# Designing a minibinder against putidaredoxin

The target was putidaredoxin from Planctomycetota, and the binder was a 77-residue miniprotein.

Target sequence: MSDTSSKHDCCSITVILLNGQERVVQFRPHAYNNLMELIVNELYEDIGDCKGHAWCGTCHVQIVSGELTEEMNRDETMTLENLPNTITSSRLACQIMTDELIDTMVFRVLGDV

Starting binder sequence: SSLIREILRLMEIIFDEIVERLRRAESDESKYRMIMLMRQLVALMREFRRLVRNGASDDALREIRQQLRAVRREVNQ

Folding the sequences together gives this model.
Amino acid sequence: MSDTSSKHDCCSITVILLNGQERVVQFRPHAYNNLMELIVNELYEDIGDCKGHAWCGTCHVQIVSGELTEEMNRDETMTLENLPNTITSSRLACQIMTDELIDTMVFRVLGDV
Amino acid sequence: SSLIREILRLMEIIFDEIVERLRRAESDESKYRMIMLMRQLVALMREFRRLVRNGASDDALREIRQQLRAVRREVNQ
Repeated sequence: MSDTSSKHDCCSITVILLNGQERVVQFRPHAYNNLMELIVNELYEDIGDCKGHAWCGTCHVQIVSGELTEEMNRDETMTLENLPNTITSSRLACQIMTDELIDTMVFRVLGDV
Repeated sequence: SSLIREILRLMEIIFDEIVERLRRAESDESKYRMIMLMRQLVALMREFRRLVRNGASDDALREIRQQLRAVRREVNQ
């Protein structure tokens, strides 16, 4: 990325929290292992109970703006199918990499019901 | 405090048992069942944390322990 990223984050996303607040988060690609860790450490949502295994659904988010083209793995799909609040744009944040591909995207935290 | 430590350890044991089962699962049906049990465990873990935070009685904590034991029994079926 640009040399300014050594002092500044180069990517940003918007996260809509459970309470409805919109938060813009700037980050350096790969600074976090995944989107769930970014949300927990930057925004302090109480999610990620299964530690990112894709098995509990507490890191459930909606993609509000943007697209991810990689196929979901079977564990994520099975867990989302088990959630009562899953919608078409549902993902598990622990399965979303915090790299350049999510730059400018908007996510809404849905959690578990 | 002894009851709280016991419950925390029981939750950790069940979590590890479910993780082990999920890592070794060979069918979608067995995975689905274990994912459902993981969700039940997480719900109980969250309820336990709420009870402790609110100063709940030992009877309420013993009820959580009983429900955890039921989840564990399901894991081992």

All structures and binding outcomes described here were computed by a model, and none was measured in an experiment.

## M38I/R39F

The first variant changed two neighbors on the binder's second helix. M38 had packed against target W55 and C56, while R39 lay against target C56, N82 and L83 and hydrogen-bonded to the N82 backbone. The pair was predicted to weaken binding, and the starting design remained the parent.

I38 kept the methionine's partners, and F39 added target T79 but gave up the hydrogen bond. That loss may have mattered, as may the stiffer side chains, but the two changes could not be judged separately.

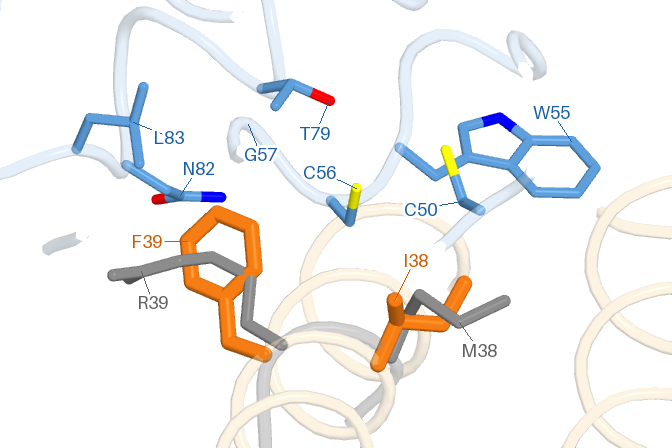
M38I/R39F near target W55, C56, T79, N82 and L83, with old side chains in gray, new ones in orange and target residues in blue. In every panel, a dashed line is a polar contact in that particular model; the text goes by what most predictions agree on, which may be fewer bonds.

## F15Q

Binder F15, on the first helix, had rested against target C50. With glutamine there, predicted affinity decreased, and the change was dropped.

Q15 hydrogen-bonded to the backbone of target D49 instead of packing on C50. Elsewhere, binder I35 gained target M78, but binder Y32 and R39 lost their packing on N82 and C56, respectively. An exposed hydrogen bond, competing with water, was probably a poor exchange for the ring's hydrophobic contact.

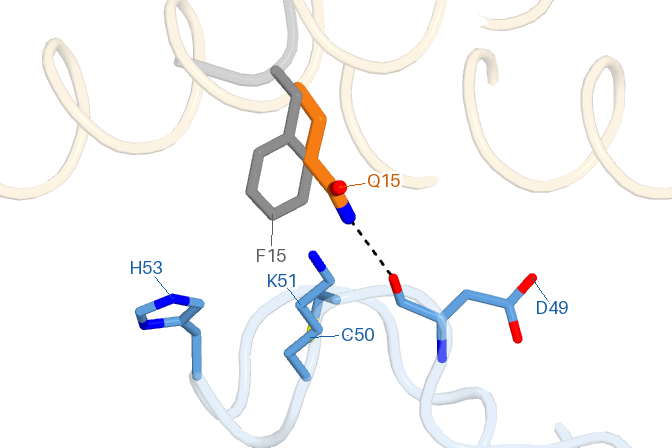
F15Q beside target D49, C50, K51 and H53.

## K31R

On the second helix, binder K31 had formed a salt bridge with target D75 and leaned on M78. The calculation favored arginine, and this variant became the parent.

R31 kept the salt bridge and packed against target R74 despite their like charges. Binder D28 and I35 picked up target M78 and binder Y32 hydrogen-bonded to N82, while binder M38 lost C56 and R39 lost L83. Arginine's flat guanidinium group can lie against another arginine when acidic groups are nearby, which may explain why it suited this stretch of target helix.

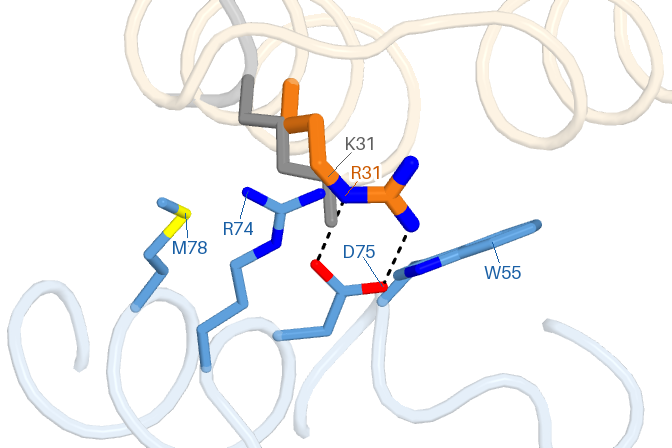
K31R with target R74, D75 and M78.

## L22W

Binder L22, on the first helix, had packed against target W55. Tryptophan in its place made the design much less likely to bind, by the model, and was not kept.

W22 still touched W55, and binder R39 found hydrogen bonds to target T79 and the W55 backbone. However, the salt bridge from binder R31 to target D75 disappeared, along with the D28 contact with M78 and the Y32 hydrogen bond to N82. The bulky ring probably shifted the binder against the target helix.

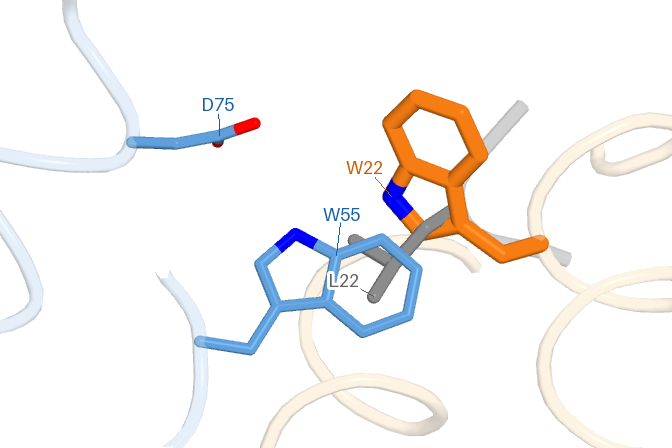
L22W with target W55 and D75.

## R49K

Binder R49, farther along the second helix, had formed a salt bridge with target D49. Lysine left predicted affinity about the same, so the parent stood.

K49 paired with target D46 instead, and binder R46 lost its own bridge to that aspartate. This acidic loop seemed to accept more than one arrangement of positive charges.

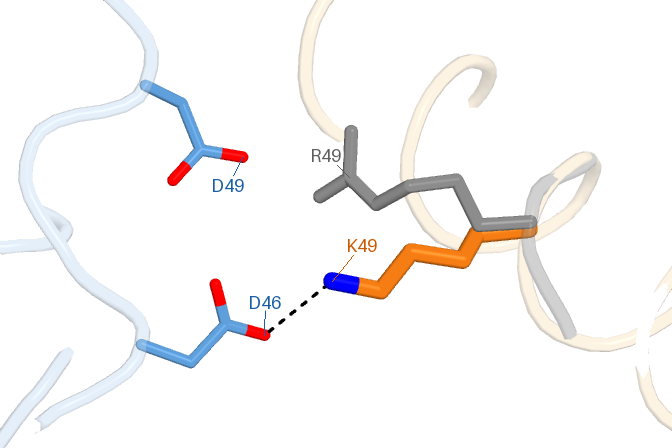
R49K near target D46 and D49.

## R39Y

In the parent, binder R39 packed on target C56 and hydrogen-bonded to the backbone of N82. Tyrosine was predicted to impair binding and was set aside.

Y39 lost both interactions and lay against target L83. As with the earlier phenylalanine variant, a large, rigid ring may have fitted poorly here, and this time no second change clouded the result.

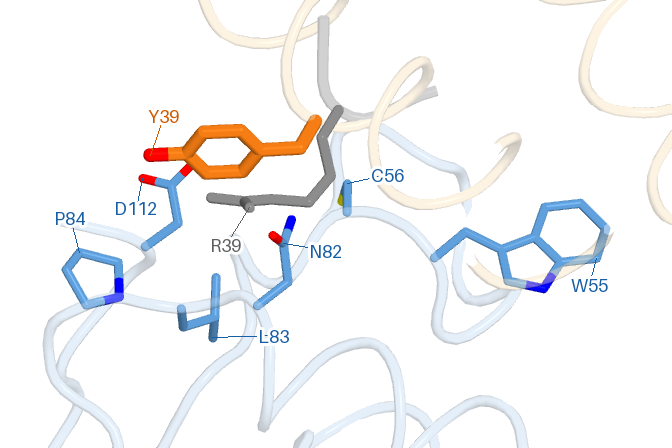
R39Y among target W55, C56, N82 and L83.

## Y32L

Binder Y32, on the second helix, had both packed against target N82 and hydrogen-bonded to it. Predicted affinity increased with leucine, and the change was carried forward.

L32 only grazed target M78 and N82, so the contacts did not account for the gain. Leucine's strong preference for helices, or its smaller size, may have helped.

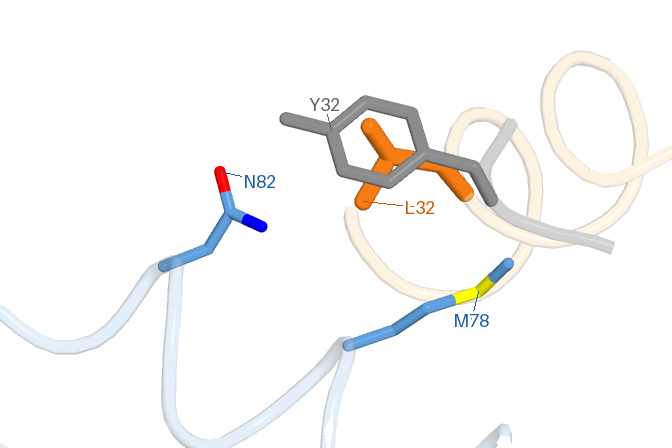
Y32L next to target M78 and N82.

## F15K/R39H

In the new parent, binder F15 packed on target C50 and K51, and binder R39 lay against C56 and L83 while bonding to the N82 backbone. Changing them to lysine and histidine was strongly disfavored by the calculation, and neither change was retained.

K15 merely brushed target D49. H39 hydrogen-bonded to the backbone of target W55 and packed on C56, T79 and N82, and binder M38 regained C56. The loss of F15 packing was a plausible cause, given F15Q, but a ring at position 39 could also have contributed.

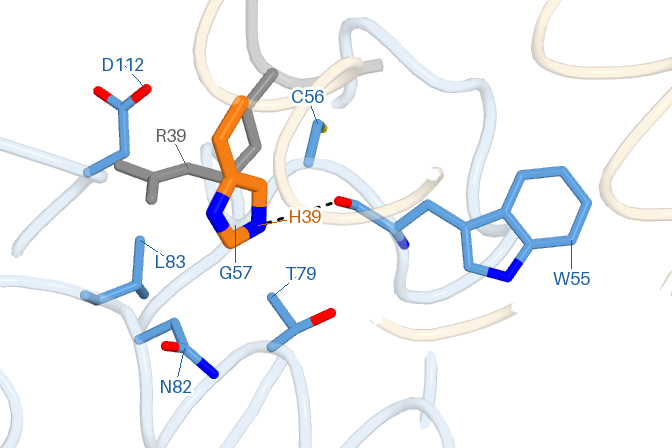
R39H among target W55, C56, T79, N82 and L83.

## E47R/I64V

Neither binder E47, on the second helix, nor I64, on the third, had made lasting contact with the target. Changing both had little effect on predicted binding, and the parent was unchanged.

The new residues also stayed clear of the target, which probably explains why even a charge reversal was tolerated.

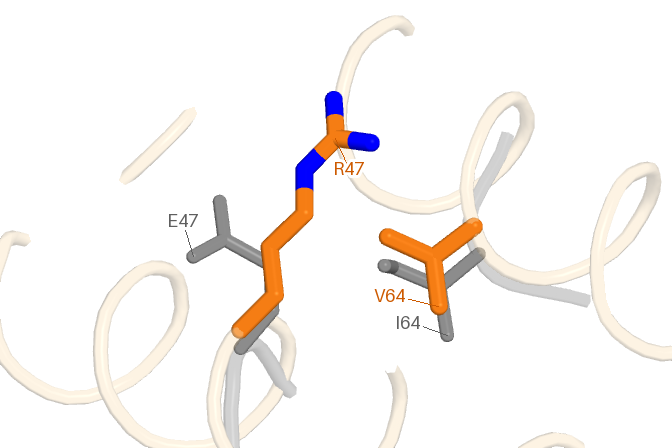
E47R/I64V, with no target residue near enough to be drawn.

## R23A/R31G

Binder R23, on the first helix, had no persistent target partner, whereas R31 bridged to target D75 and packed on R74 and M78. Predicted affinity fell sharply when they became alanine and glycine, and the variant was discarded.

Neither new residue engaged the target, and binder D28 lost its contact with M78. R31G was the likelier cause, since it removed an interacting side chain and put flexible glycine in a helix, although it was not tested alone.

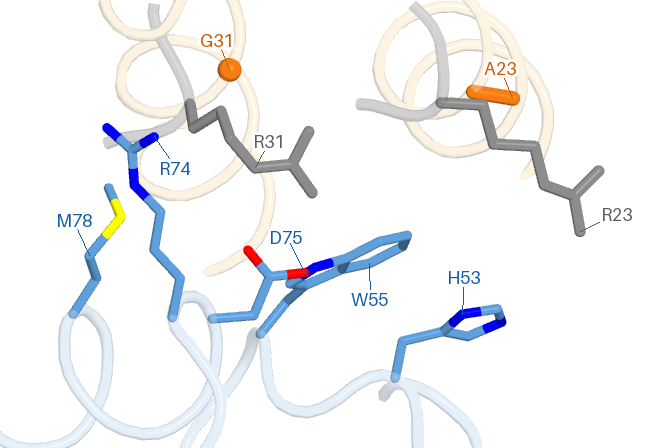
R23A/R31G with target H53, W55, R74, D75 and M78.

## D16E

Binder D16 sat on the first helix without a steady target contact. With glutamate, the design was about as likely to bind, by the model, and the change was not adopted.

E16 kept the charge and found no target partner with its extra length.

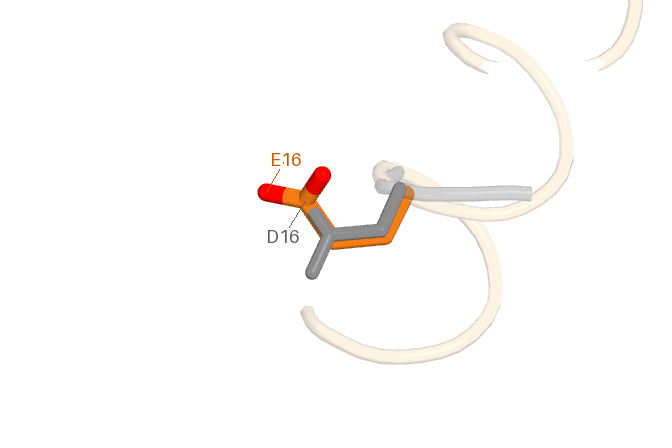
D16E, with no target residue within drawing range.

## L61K

Binder L61 lay on the third helix, outside the interface. The calculation was largely indifferent to lysine there, so the parent kept its leucine.

K61 did not engage the target either, consistent with this helix serving mainly as scaffold.

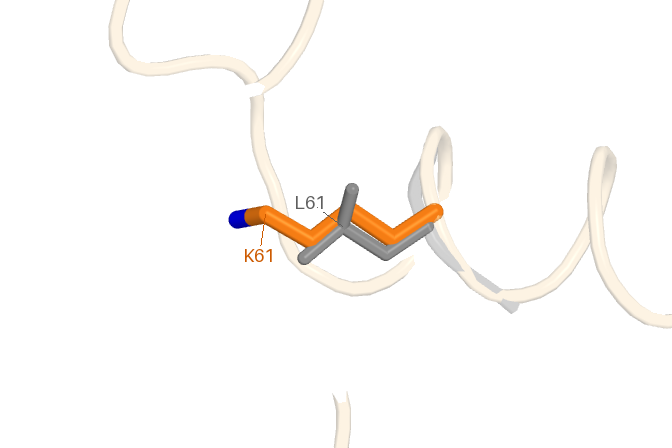
L61K, with no target residue close enough to show.

## E26Q/D28T

Binder E26, in the loop between the first two helices, had made a backbone hydrogen bond to target R74. Nearby, binder D28 had formed a salt bridge with R74 and packed on M78. Replacing both acids left predicted binding essentially level, and the parent was retained.

Q26 preserved the backbone bond, while T28 made only glancing contact with R74 and M78. The lost salt bridge apparently contributed little, perhaps because it was exposed to water.

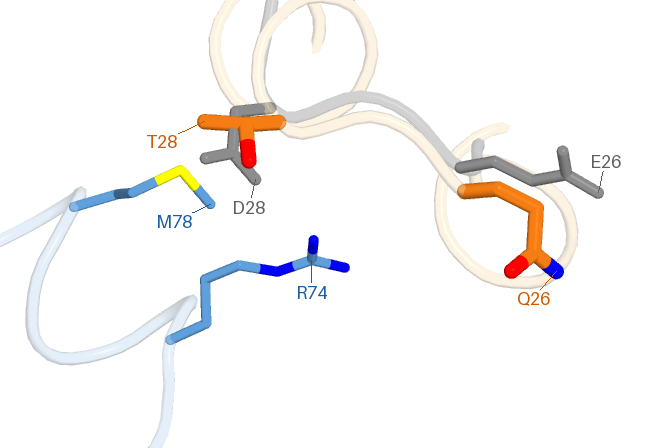
E26Q/D28T beside target R74 and M78.

## L22M/R39L

Binder L22 had packed on target W55, and binder R39 on C56 and L83, with its hydrogen bond to the N82 backbone. Methionine and leucine together were predicted to strengthen binding, and this variant became the parent.

M22 stayed against W55, and L39 kept only the C56 contact. Binder R46 also lost its salt bridge to target D46. Flexible methionine may have adapted to W55 where tryptophan could not, and leucine may have covered C56 without the cost of partly burying a charge. Neither change was tested alone, so the gain belonged to the pair.

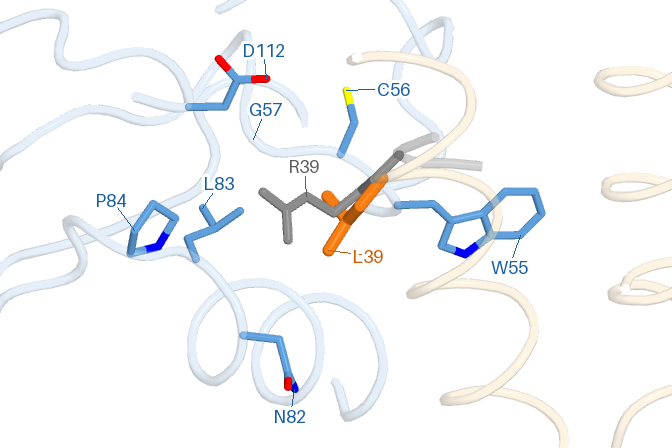
R39L among target W55, C56, N82 and L83.

## L39I

Binder L39, now packed on target C56, was changed to its isomer isoleucine. The calculation disfavored the change, and leucine stayed.

I39 made only faint contact with target W55, C56 and L83. Isoleucine branches closer to the backbone, which probably kept it from reaching C56 as leucine did. Together with the ring variants, this suggested that shape mattered here as well as hydrophobicity.

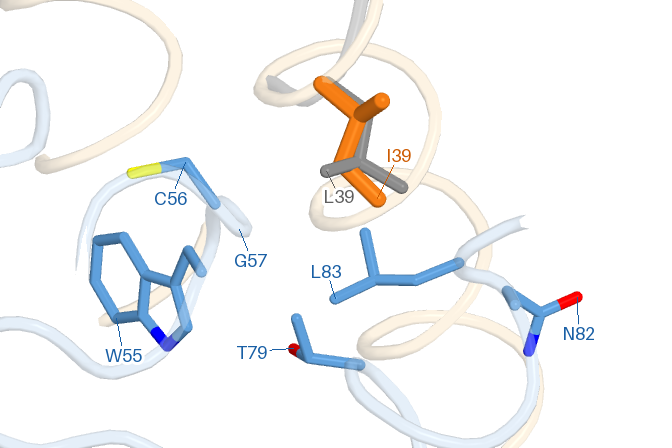
L39I near target W55, C56 and L83.

## R23L

Binder R23 still had no regular contact with the target. Predicted affinity hardly moved with leucine, and the change was left out.

L23 found no target partner either. This tolerance supported the inference that R31G had driven the earlier drop with R23A/R31G.

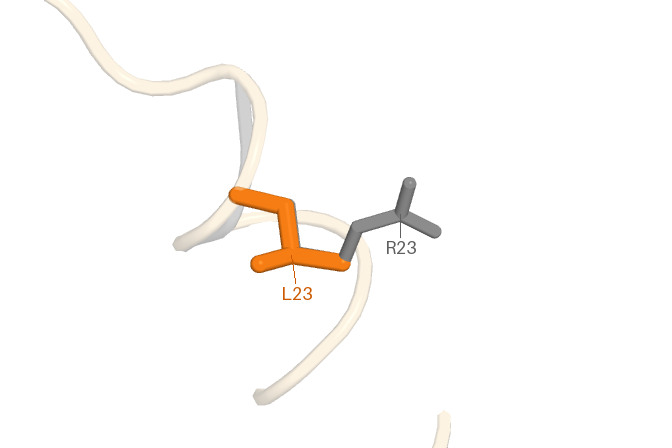
R23L, with no target residue close enough to be drawn.

## The resulting design

The best design carried L22M/K31R/Y32L/R39L. It was predicted to bind far better than the starting design, and the model was confident in its interface.

Final binder sequence: SSLIREILRLMEIIFDEIVERMRRAESDESRLRMIMLMLQLVALMREFRRLVRNGASDDALREIRQQLRAVRREVNQ

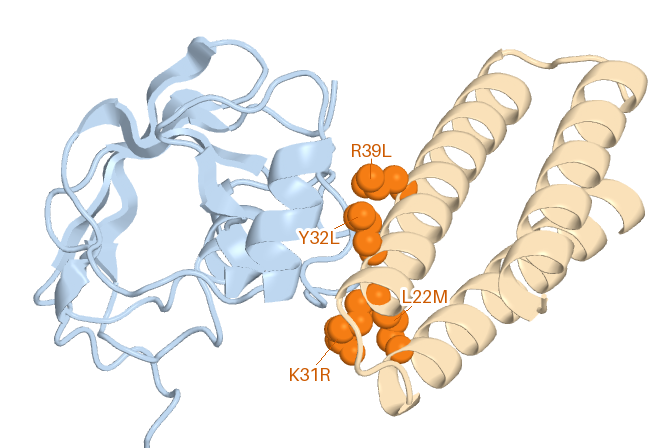
The whole final complex, with the target in pale blue, the binder in pale orange and the side chains that differ from the start as orange spheres.

## What this target wants from a binder

The predictions favored hydrophobic side chains around the target's C50, W55 and C56 loop. Binder F15 covered C50 and K51, while V19, M22, I35 and M38 packed on W55, and L39 and V42 on C56. Of these, V19, I35 and V42 were never varied. Leucine or methionine suited position 22, and leucine at 39 was favored over isoleucine.

Along the target helix, the calculation preferred arginine at binder position 31, pairing with D75 and lying against R74. It also preferred leucine to tyrosine at 32, which ended up against target M78, beside binder M36 on N82. At the target's acidic loop, binder R46 and R49 bridged to D49, with lysine serving about equally at 49. Binder positions 16, 23, 26, 28, 47, 61 and 64 tolerated the changes tried.

The predictions argued against polar replacements for F15, tryptophan at 22, rings or isoleucine at 39 and glycine at 31, though some of that evidence came from paired changes. New hydrogen bonds appeared in several disfavored variants, so a well-fitting side chain was a better guide to predicted binding than an added polar contact.